# Minibinder variants against an actinomycete RidA family protein

The binder covers an alanine-rich surface of a RidA family protein from Actinomycetes, formed by two helical stretches and a short loop. With so many small side chains, this surface offers shallow nonpolar patches and accessible backbone. All structures and outcomes here are computed predictions, untested by experiment.

Target sequence: MVSTSHNPADTQPPAPGFAHATSATGSRIIHISGQVGTDASGRVVAGGLAAQTTQALLNLGRALEAAGGKAADLVSVRFYVVDWDPSKFEALGAAGAAARVHYEFPETAVTLVGVAALFTPEHLIEIEGVAVAD

Starting binder: GYDFSGYKNADNLLQALSEKKDDEKFVLALPMRAREKMAEIYGEKEANIYVYVLFLAVNGPATEEDREKLQEVAEALQ

Here is the predicted structure of the unmutated complex.
Amino acid sequence: MVSTSHNPADTQPPAPGFAHATSATGSRIIHISGQVGTDASGRVVAGGLAAQTTQALLNLGRALEAAGGKAADLVSVRFYVVDWDPSKFEALGAAGAAARVHYEFPETAVTLVGVAALFTPEHLIEIEGVAVAD
Amino acid sequence: GYDFSGYKNADNLLQALSEKKDDEKFVLALPMRAREKMAEIYGEKEANIYVYVLFLAVNGPATEEDREKLQEVAEALQ
């Protein structure tokens, strides 16, 4: 089931990649636990925020598939970034480009916040999501 | 900014990524320059493959297929 983006005409236009709201109709809600930049061997990937974000997005897609969903079913995403500042936005963009090789995520509702720390100190980002599927 | 003209082949790129993996600006700048060059050749969607391969290459031995793509990057950076 593909979501619909909703952007009120009387608000600030959304940045690329997000919508002010998304809606979807489907029989199941899929909650995807926060994904981090850890590879299948259990190691935090090297390469800083861009590499960790790429891996976290791949892990998000894999978790979504394990729940019987697909990338297009994603309706919202939350980014938790250690010591966020706007200069880090380019790294997230690069990661999005890389992850699209495997998972073409749609526009979603998006929250991004800076945090002091994540569960494991080496992680720079955590990404959780919600999807709606049948 | 970074001068990438010294990376003439896949082995040069792999060595640079291994040596500079903790230089977050380098690890971001190289894939973004490669994306720019590959987009000129193949278009934006295909260029994303090269960004992905470069991020993977930071973290381990490249497959033979990945090395072929790294060679294309090296040539495009000249």
């Amino acid at each position: 089931m593909v979501s619909t983006s909703h952007n009120p005409a009387d608000t600030q236009p959304p940045a690329p990649g997000f919508a002010h709201a998304t809606s979807a109709t489907g029989s199941r809600i899929i909650h995807i636990s926060g994904q981090v930049g850890t590879d299948a061997s259990g190691r935090v990937v090297a390469g800083g925020l861009a590499a960790q974000t790429t891996q976290a997005l791949l892990n998000l897609g894999r978790a979504l598939e394990a729940a019987g969903g697909k990338a297009a079913d994603l309706v919202s995403v939350r980014f938790y970034v250690v010591d966020w500042d706007p200069s880090k936005f380019e790294a997230l963009g690069a990661a999005g480009a890389a992850a699209r090789v495997h998972y073409e995520f749609p526009e979603t509702a998006v929250t991004l916040v800076g945090v002091a720390a994540l569960f494991t100190p080496e992680h720079l980002i955590e990404i959780e999501g919600v999807a709606v599927a049948d | 900014g970074y001068d990438f003209s010294g990376y003439k082949n896949a082995d040069n790129l792999l060595q640079a990524l291994s040596e500079k993996k903790d230089d977050e600006k380098f690890v971001l700048a190289l894939p973004m320059r490669a994306r720019e060059k590959m987009a000129e050749i193949y278009g934006e969607k295909e260029a994303n493959i090269y960004v992905y391969v470069l991020f993977l290459a930071v973290n381990g031995p490249a497959t033979e297929e990945d090395r072929e793509k790294l060679q294309e990057v090296a040539e495009a950076l000249q």

Binder helices 2 and 3 face the target's V45–G48 loop and its helical stretches L49–L58 and S87–H102. Each variant carries swaps in the binder and is compared with the reference, the best design so far. Swaps carry forward only when a variant becomes the reference.

## 1. M32Y, F55N, N59P

In the starting binder, M32 touches target A94, F55 covers target A50, A94 and A98, and N59 hydrogen-bonds to the backbone of target A46. Predicted affinity decreases, and the binder has no reliable placement. Proline cannot donate that hydrogen bond, and asparagine probably replaces little of the ring's packing.

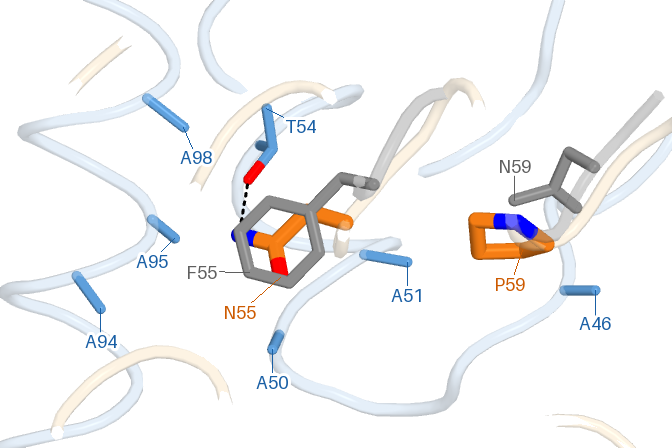
F55N and N59P near target A46, A50, A94 and A98, with old side chains gray, new ones orange and target residues blue. Only one of the repeated predictions is pictured each time, with dashes for its possible hydrogen bonds; a bond that most other predictions lack is treated as absent in the text.

## 2. I49E, V58A

On helix 3, I49 grazes target V101 and V58 rests on target A46. Predicted affinity increases, making this variant the reference. E49 now packs against target V101, while A58 has no lasting contact. Binder Y52 trades target V101 for T54 and L58, and F55 adds target A95. The helix may settle more closely, though either swap could be responsible.

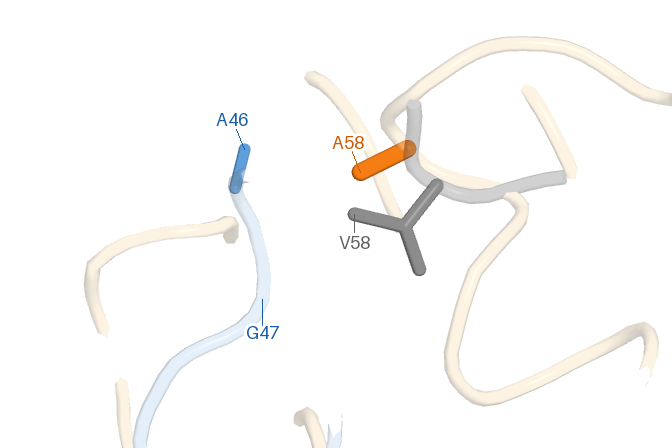
V58A beside target A46 and G47.

## 3. E24F, M32V, L56S

E24 brushes target L124, M32 meets target A94, and L56 lies against target A51 and T54. Predicted affinity decreases sharply, leaving no dependable pose. Shortening two nonpolar side chains plausibly removes packing from both target helices.

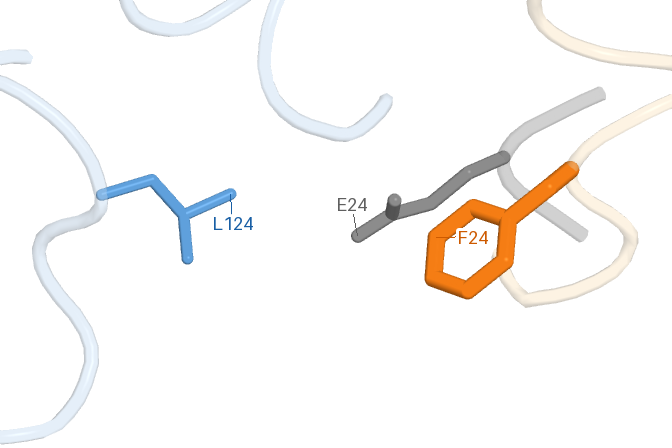
E24F near target L124, overlaid on the reference pose.

## 4. F55M, L56D, N59S

F55 and L56 cover target alanines and T54, while N59 holds target V45 and A46. A large decrease in predicted affinity follows, with the binding position uncertain. Aspartate may bury a charge, and serine may be too short to reach the loop.

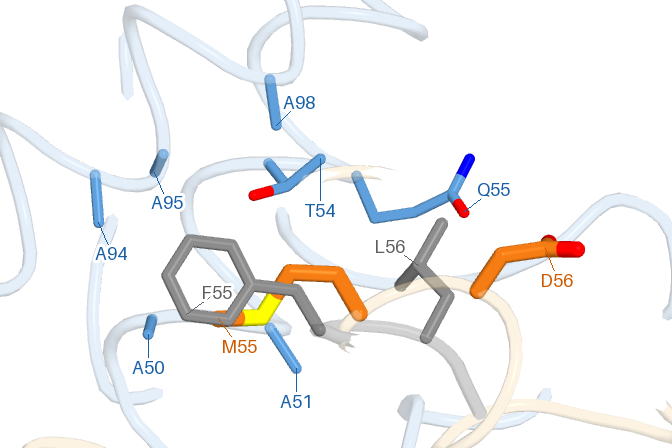
F55M and L56D among target A50, A51, T54 and A94.

## 5. K21N, V27L

Loop residue K21 touches target A46, and V27 on helix 2 sits against target G47. Predicted affinity decreases steeply, and no clear docking emerges. Glycine allows a close approach, which the longer leucine might obstruct, but losing the lysine contact could also matter.

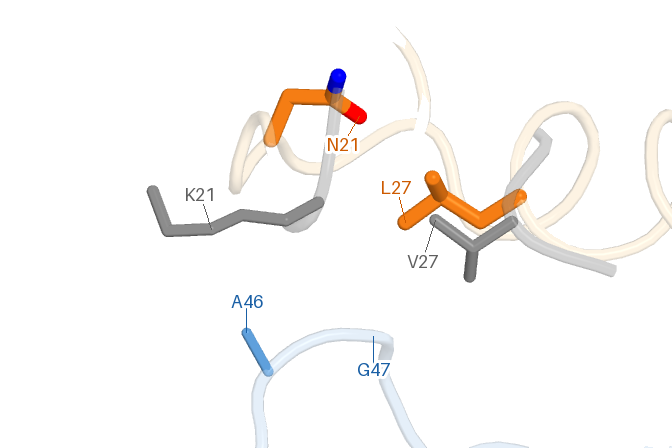
K21N and V27L by target A46 and G47, overlaid on the reference pose.

## 6. L28Y, Y52F, F55L

L28 contacts target E90 and A91, Y52 hydrogen-bonds to target H102, and F55 spans both target helices. The variant shows a large decrease in predicted affinity and cannot be placed confidently. Phenylalanine lacks the hydroxyl for that hydrogen bond, one likely cost among several.

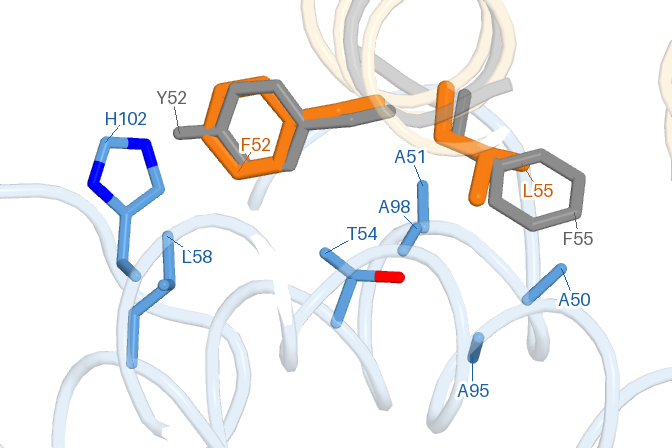
F55L and Y52F with target A50, T54, A98 and H102.

## 7. K21L, L28K, F55I

K21 meets target A46, L28 meets target E90 and A91, and F55 lies over target A50, A94, A95 and A98. Predicted affinity decreases greatly, with no trustworthy pose. Branched isoleucine may cover these alanines less well than a flat ring.

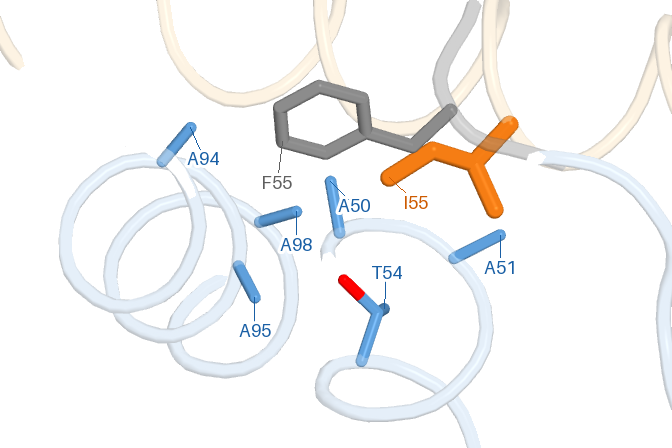
F55I over target A50, A94, A95 and A98.

## 8. Y52Q, F55Y

Y52 reaches target T54, L58, A98 and H102, one helical turn from F55 on the alanine patch. The decrease in predicted affinity is large, and the placement is unresolved. Glutamine gives up a ring, while the new tyrosine may bury an unpaired hydroxyl.

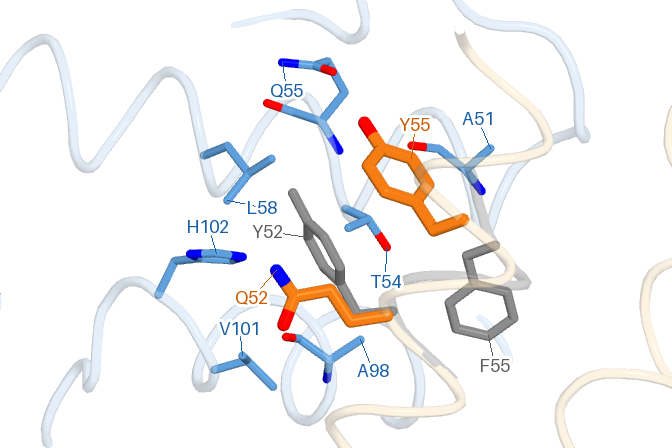
F55Y and Y52Q near target T54, L58 and H102, overlaid on the reference pose.

## 9. E24Y, F55M

E24 only skims target L124, whereas F55 sits centrally on the target's alanines. Predicted affinity decreases sharply, and the complex is poorly defined. Methionine is also nonpolar, so ring shape may matter, although E24Y could share the blame.

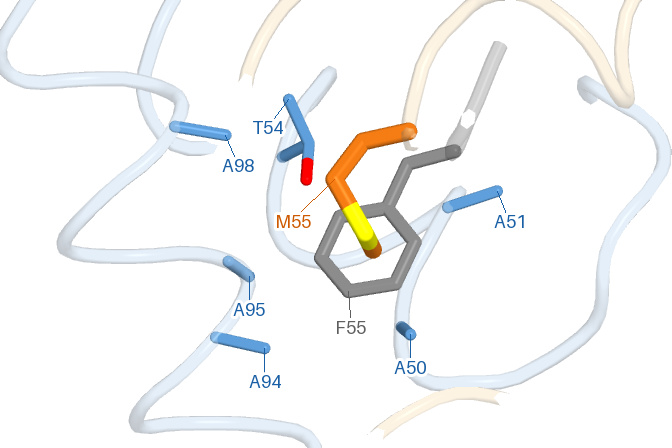
F55M against target A50, A94, A95 and A98.

## 10. L28F, E49I, F55Y

L28 adjoins target E90 and A91, E49 adjoins target V101, and F55 covers the alanine patch. These swaps greatly decrease predicted affinity and leave no firm pose. The starting binder docks with I49, which casts more suspicion on the two enlarged side chains.

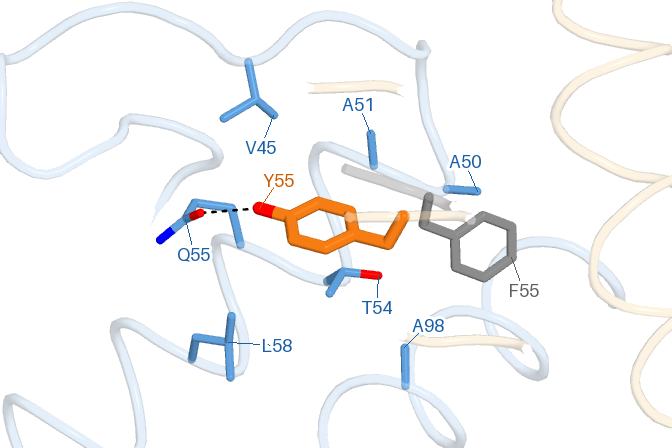
F55Y among target A50, A51, T54 and Q55.

## 11. E24K, V27M

On helix 2, E24 lightly touches target L124 and V27 abuts target G47. Predicted affinity decreases heavily, without a reliable binding arrangement. Like leucine, methionine may be too long for position 27, though the charge reversal is another candidate.

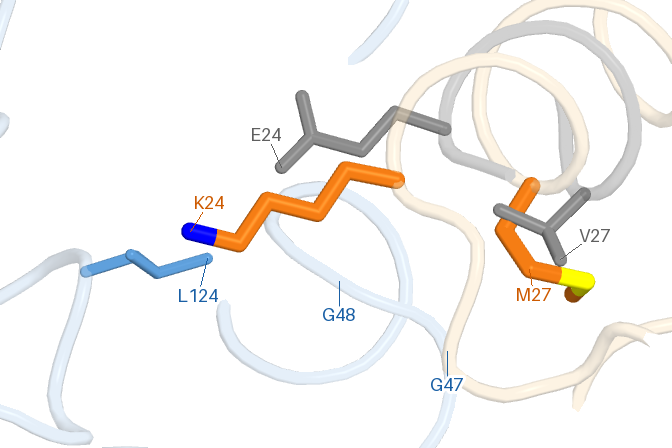
V27M and E24K near target G47, G48 and L124.

## 12. L28K, N59W

L28 leans on target E90 and A91, and N59 bonds to the backbone of target A46. There is a large decrease in predicted affinity, and docking is uncertain. Tryptophan probably cannot reproduce the small amide's geometry, and lysine may weaken nonpolar packing.

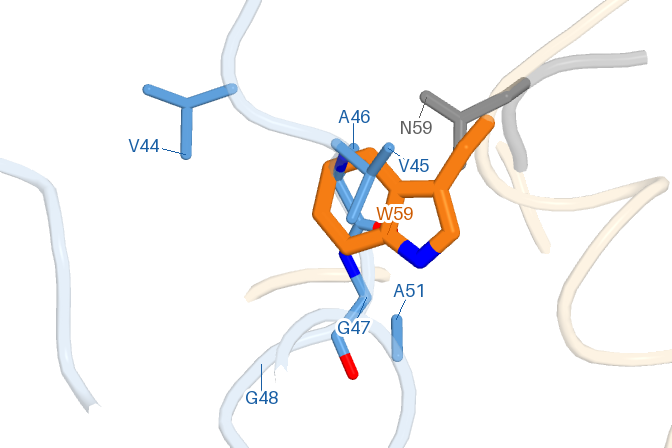
N59W by target V45, A46 and G47, overlaid on the reference pose.

## 13. D22N, N59Q

Loop residue D22 has no persistent target contact, while N59 touches target V45 and bonds to the A46 backbone. Predicted affinity increases, and both swaps enter the reference. Q59 keeps those contacts as the pose shifts. Binder E24 gains a salt bridge to target K88, L28 reaches target L49, and M32 moves from target A94 to A91. K21 leaves target A46, and Y52 leaves target T54. The longer amide may let the binder reseat while still holding the loop.

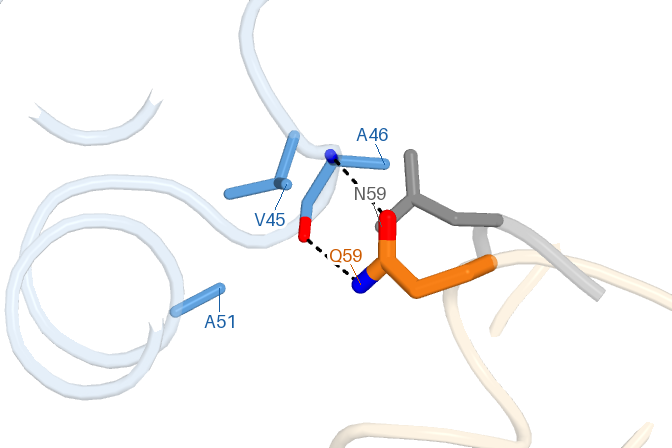
N59Q beside target V45, A46 and A51.

## 14. V27A, E49D, F55L

V27 touches target G47, E49 touches target V101, and F55 now rests on target A51, T54, Q55 and L58. Predicted affinity decreases steeply, with no settled pose. All three side chains shrink, probably thinning the packing across the interface.

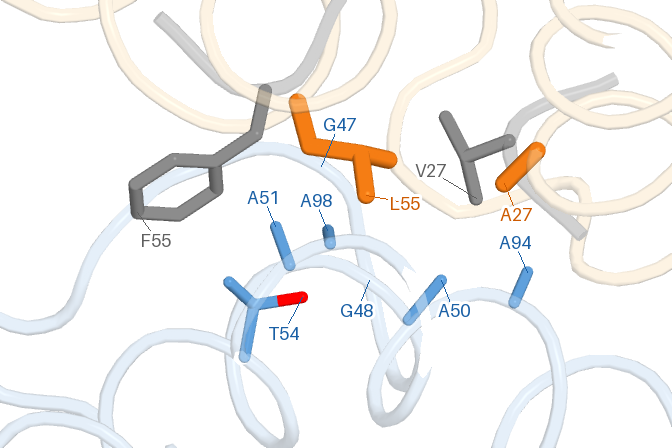
F55L and V27A with target G47, G48, A51 and T54.

## 15. N12K, N48G, P61T

N48 on helix 3 contacts target A97, while N12 on helix 1 and P61 in a loop make no sustained target contact. With an increase in predicted affinity, this variant becomes the reference.

The new glycine only grazes target A97, A98 and V101, and K12 and T61 remain uninvolved. Binder V27, P31 and R35 gain contacts with target G48, A50 and G93, respectively. The E24 salt bridge disappears, as do L28's contact with target L49 and F55's with target L58. Removing a side chain may allow a closer approach, but no swap is tested alone.

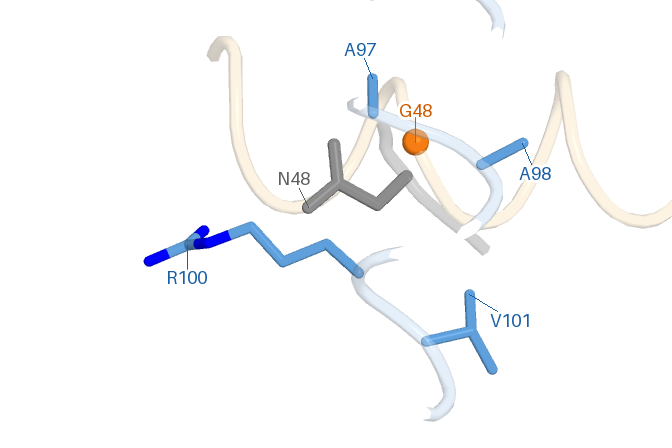
N48G facing target A97, A98, R100 and V101.

## 16. K45D, A58R

K45 has no consistent target partner, and A58 just brushes target A46. Predicted affinity decreases greatly. Neither new residue engages the target steadily, yet V27 loses target G48, Q59 loses its packing on target A46, and R35 loses a hydrogen bond to the target's G93 backbone. The effect seems indirect, and the contacts do not reveal its cause.

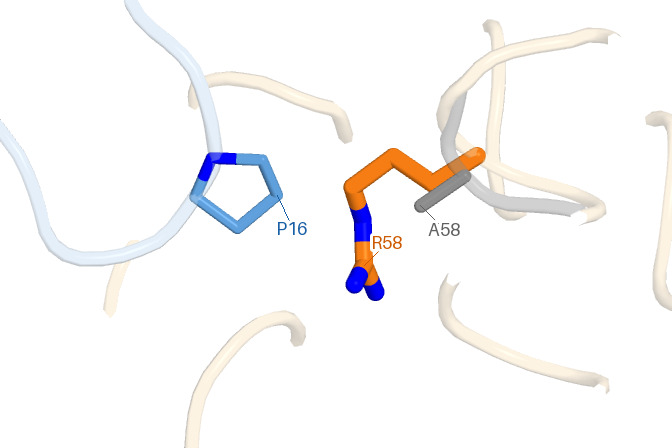
A58R with target P16, the old binder overlaid on the new pose.

## 17. L28F, E49R, Y52Q

L28 lies against target K88, E49 skims target V101, and Y52 engages target A98, V101 and H102. A sharp decrease in predicted affinity comes with an undefined pose. Losing the tyrosine's packing and hydrogen bond is a plausible cause, as in variant 8.

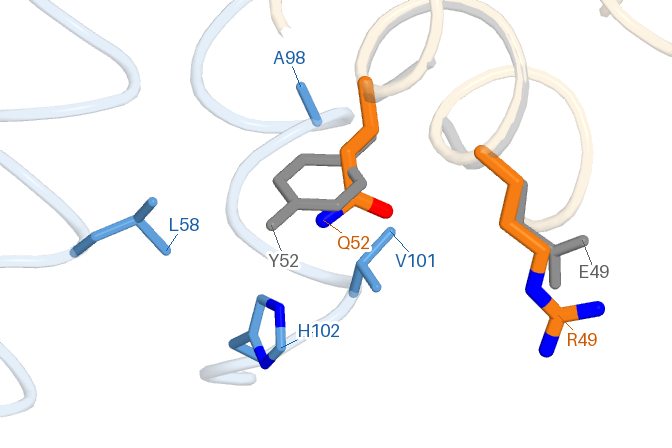
Y52Q and E49R near target A98, V101 and H102, overlaid on the reference pose.

## 18. V51T, Q59N

V51 sits on target A94 and A98, and Q59 holds target V45 and A46. Predicted affinity decreases heavily, and no convincing complex forms. Threonine brings a hydroxyl to a nonpolar contact, a likely penalty. Asparagine serves earlier references but may fall short in the shifted pose.

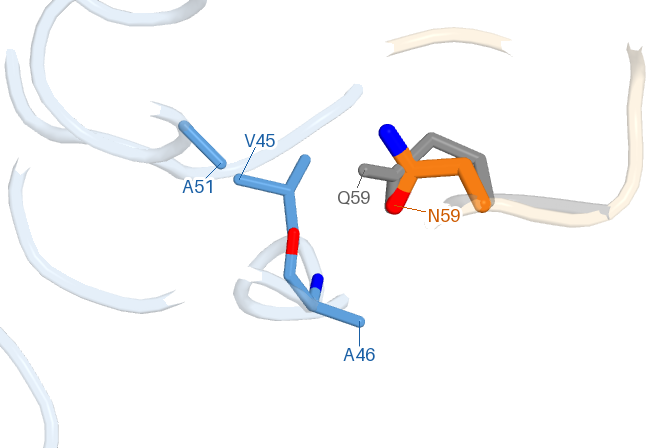
Q59N by target V45, A46 and A51, overlaid on the reference pose.

## 19. L28R, F55V

L28 contacts target K88, and F55 covers target A51, T54 and Q55. The result is a large decrease in predicted affinity, with no secure placement. Arginine may repel the target's lysine, and valine probably leaves the ring's space unfilled.

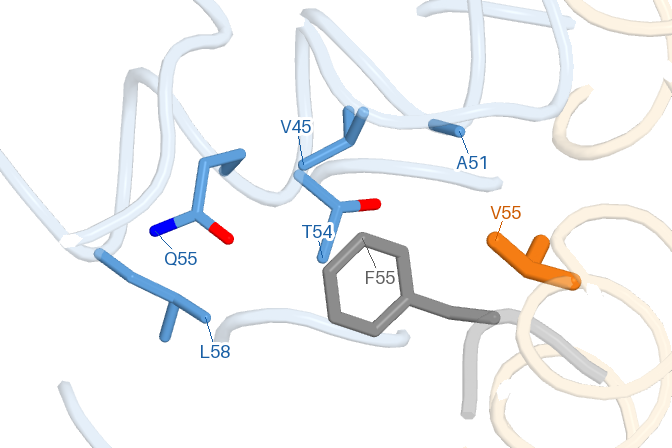
F55V near target A51, T54 and Q55, overlaid on the reference pose.

## What the predictions favor

Variant 15 is the best design, with a large increase in predicted affinity over the start and a confidently modelled interface. It carries N12K, D22N, N48G, I49E, V58A, N59Q and P61T.

Final binder: GYDFSGYKNADKLLQALSEKKNDEKFVLALPMRAREKMAEIYGEKEAGEYVYVLFLAAQGTATEEDREKLQEVAEALQ

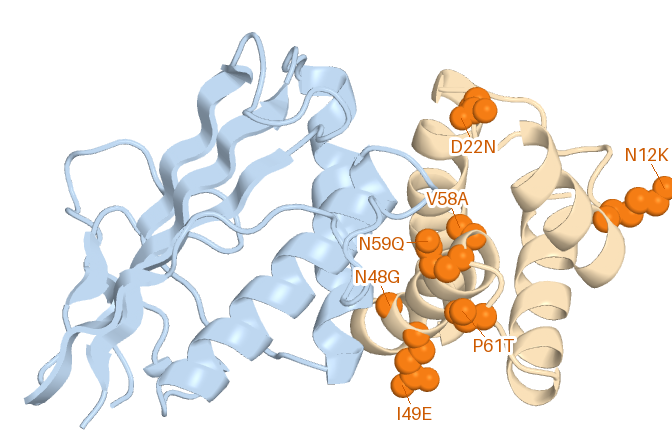
The final complex, with the target pale blue, the binder pale orange and side chains that differ from the start as orange spheres.

On binder helix 3, the predictions favor two aromatic residues: Y52, which packs against target A98 and V101 and hydrogen-bonds to H102, and F55, which covers target A51, T54 and Q55. Nonpolar V51 suits target A94 and A98. An amide at position 59, glutamine in the final pose, bonds to the target's A46 backbone. Small residues at binder positions 48 and 58 accompany gains, though always alongside other swaps.

On helix 2, they favor compact V27 against target G47 and G48, with nonpolar L28 on target K88, P31 on target A50, and M32 on target E90 and A91. The long side chain of R35 lies along target A94 and A97, and this residue hydrogen-bonds to the target's G93 backbone.

The predictions disfavor replacing either aromatic residue, resizing V27, putting a charge or ring at position 28, and making position 51 or 56 polar. Each of these warnings rests on combined swaps, so the overall pattern of close nonpolar packing with a few well-placed hydrogen bonds is firmer than the case for any single residue.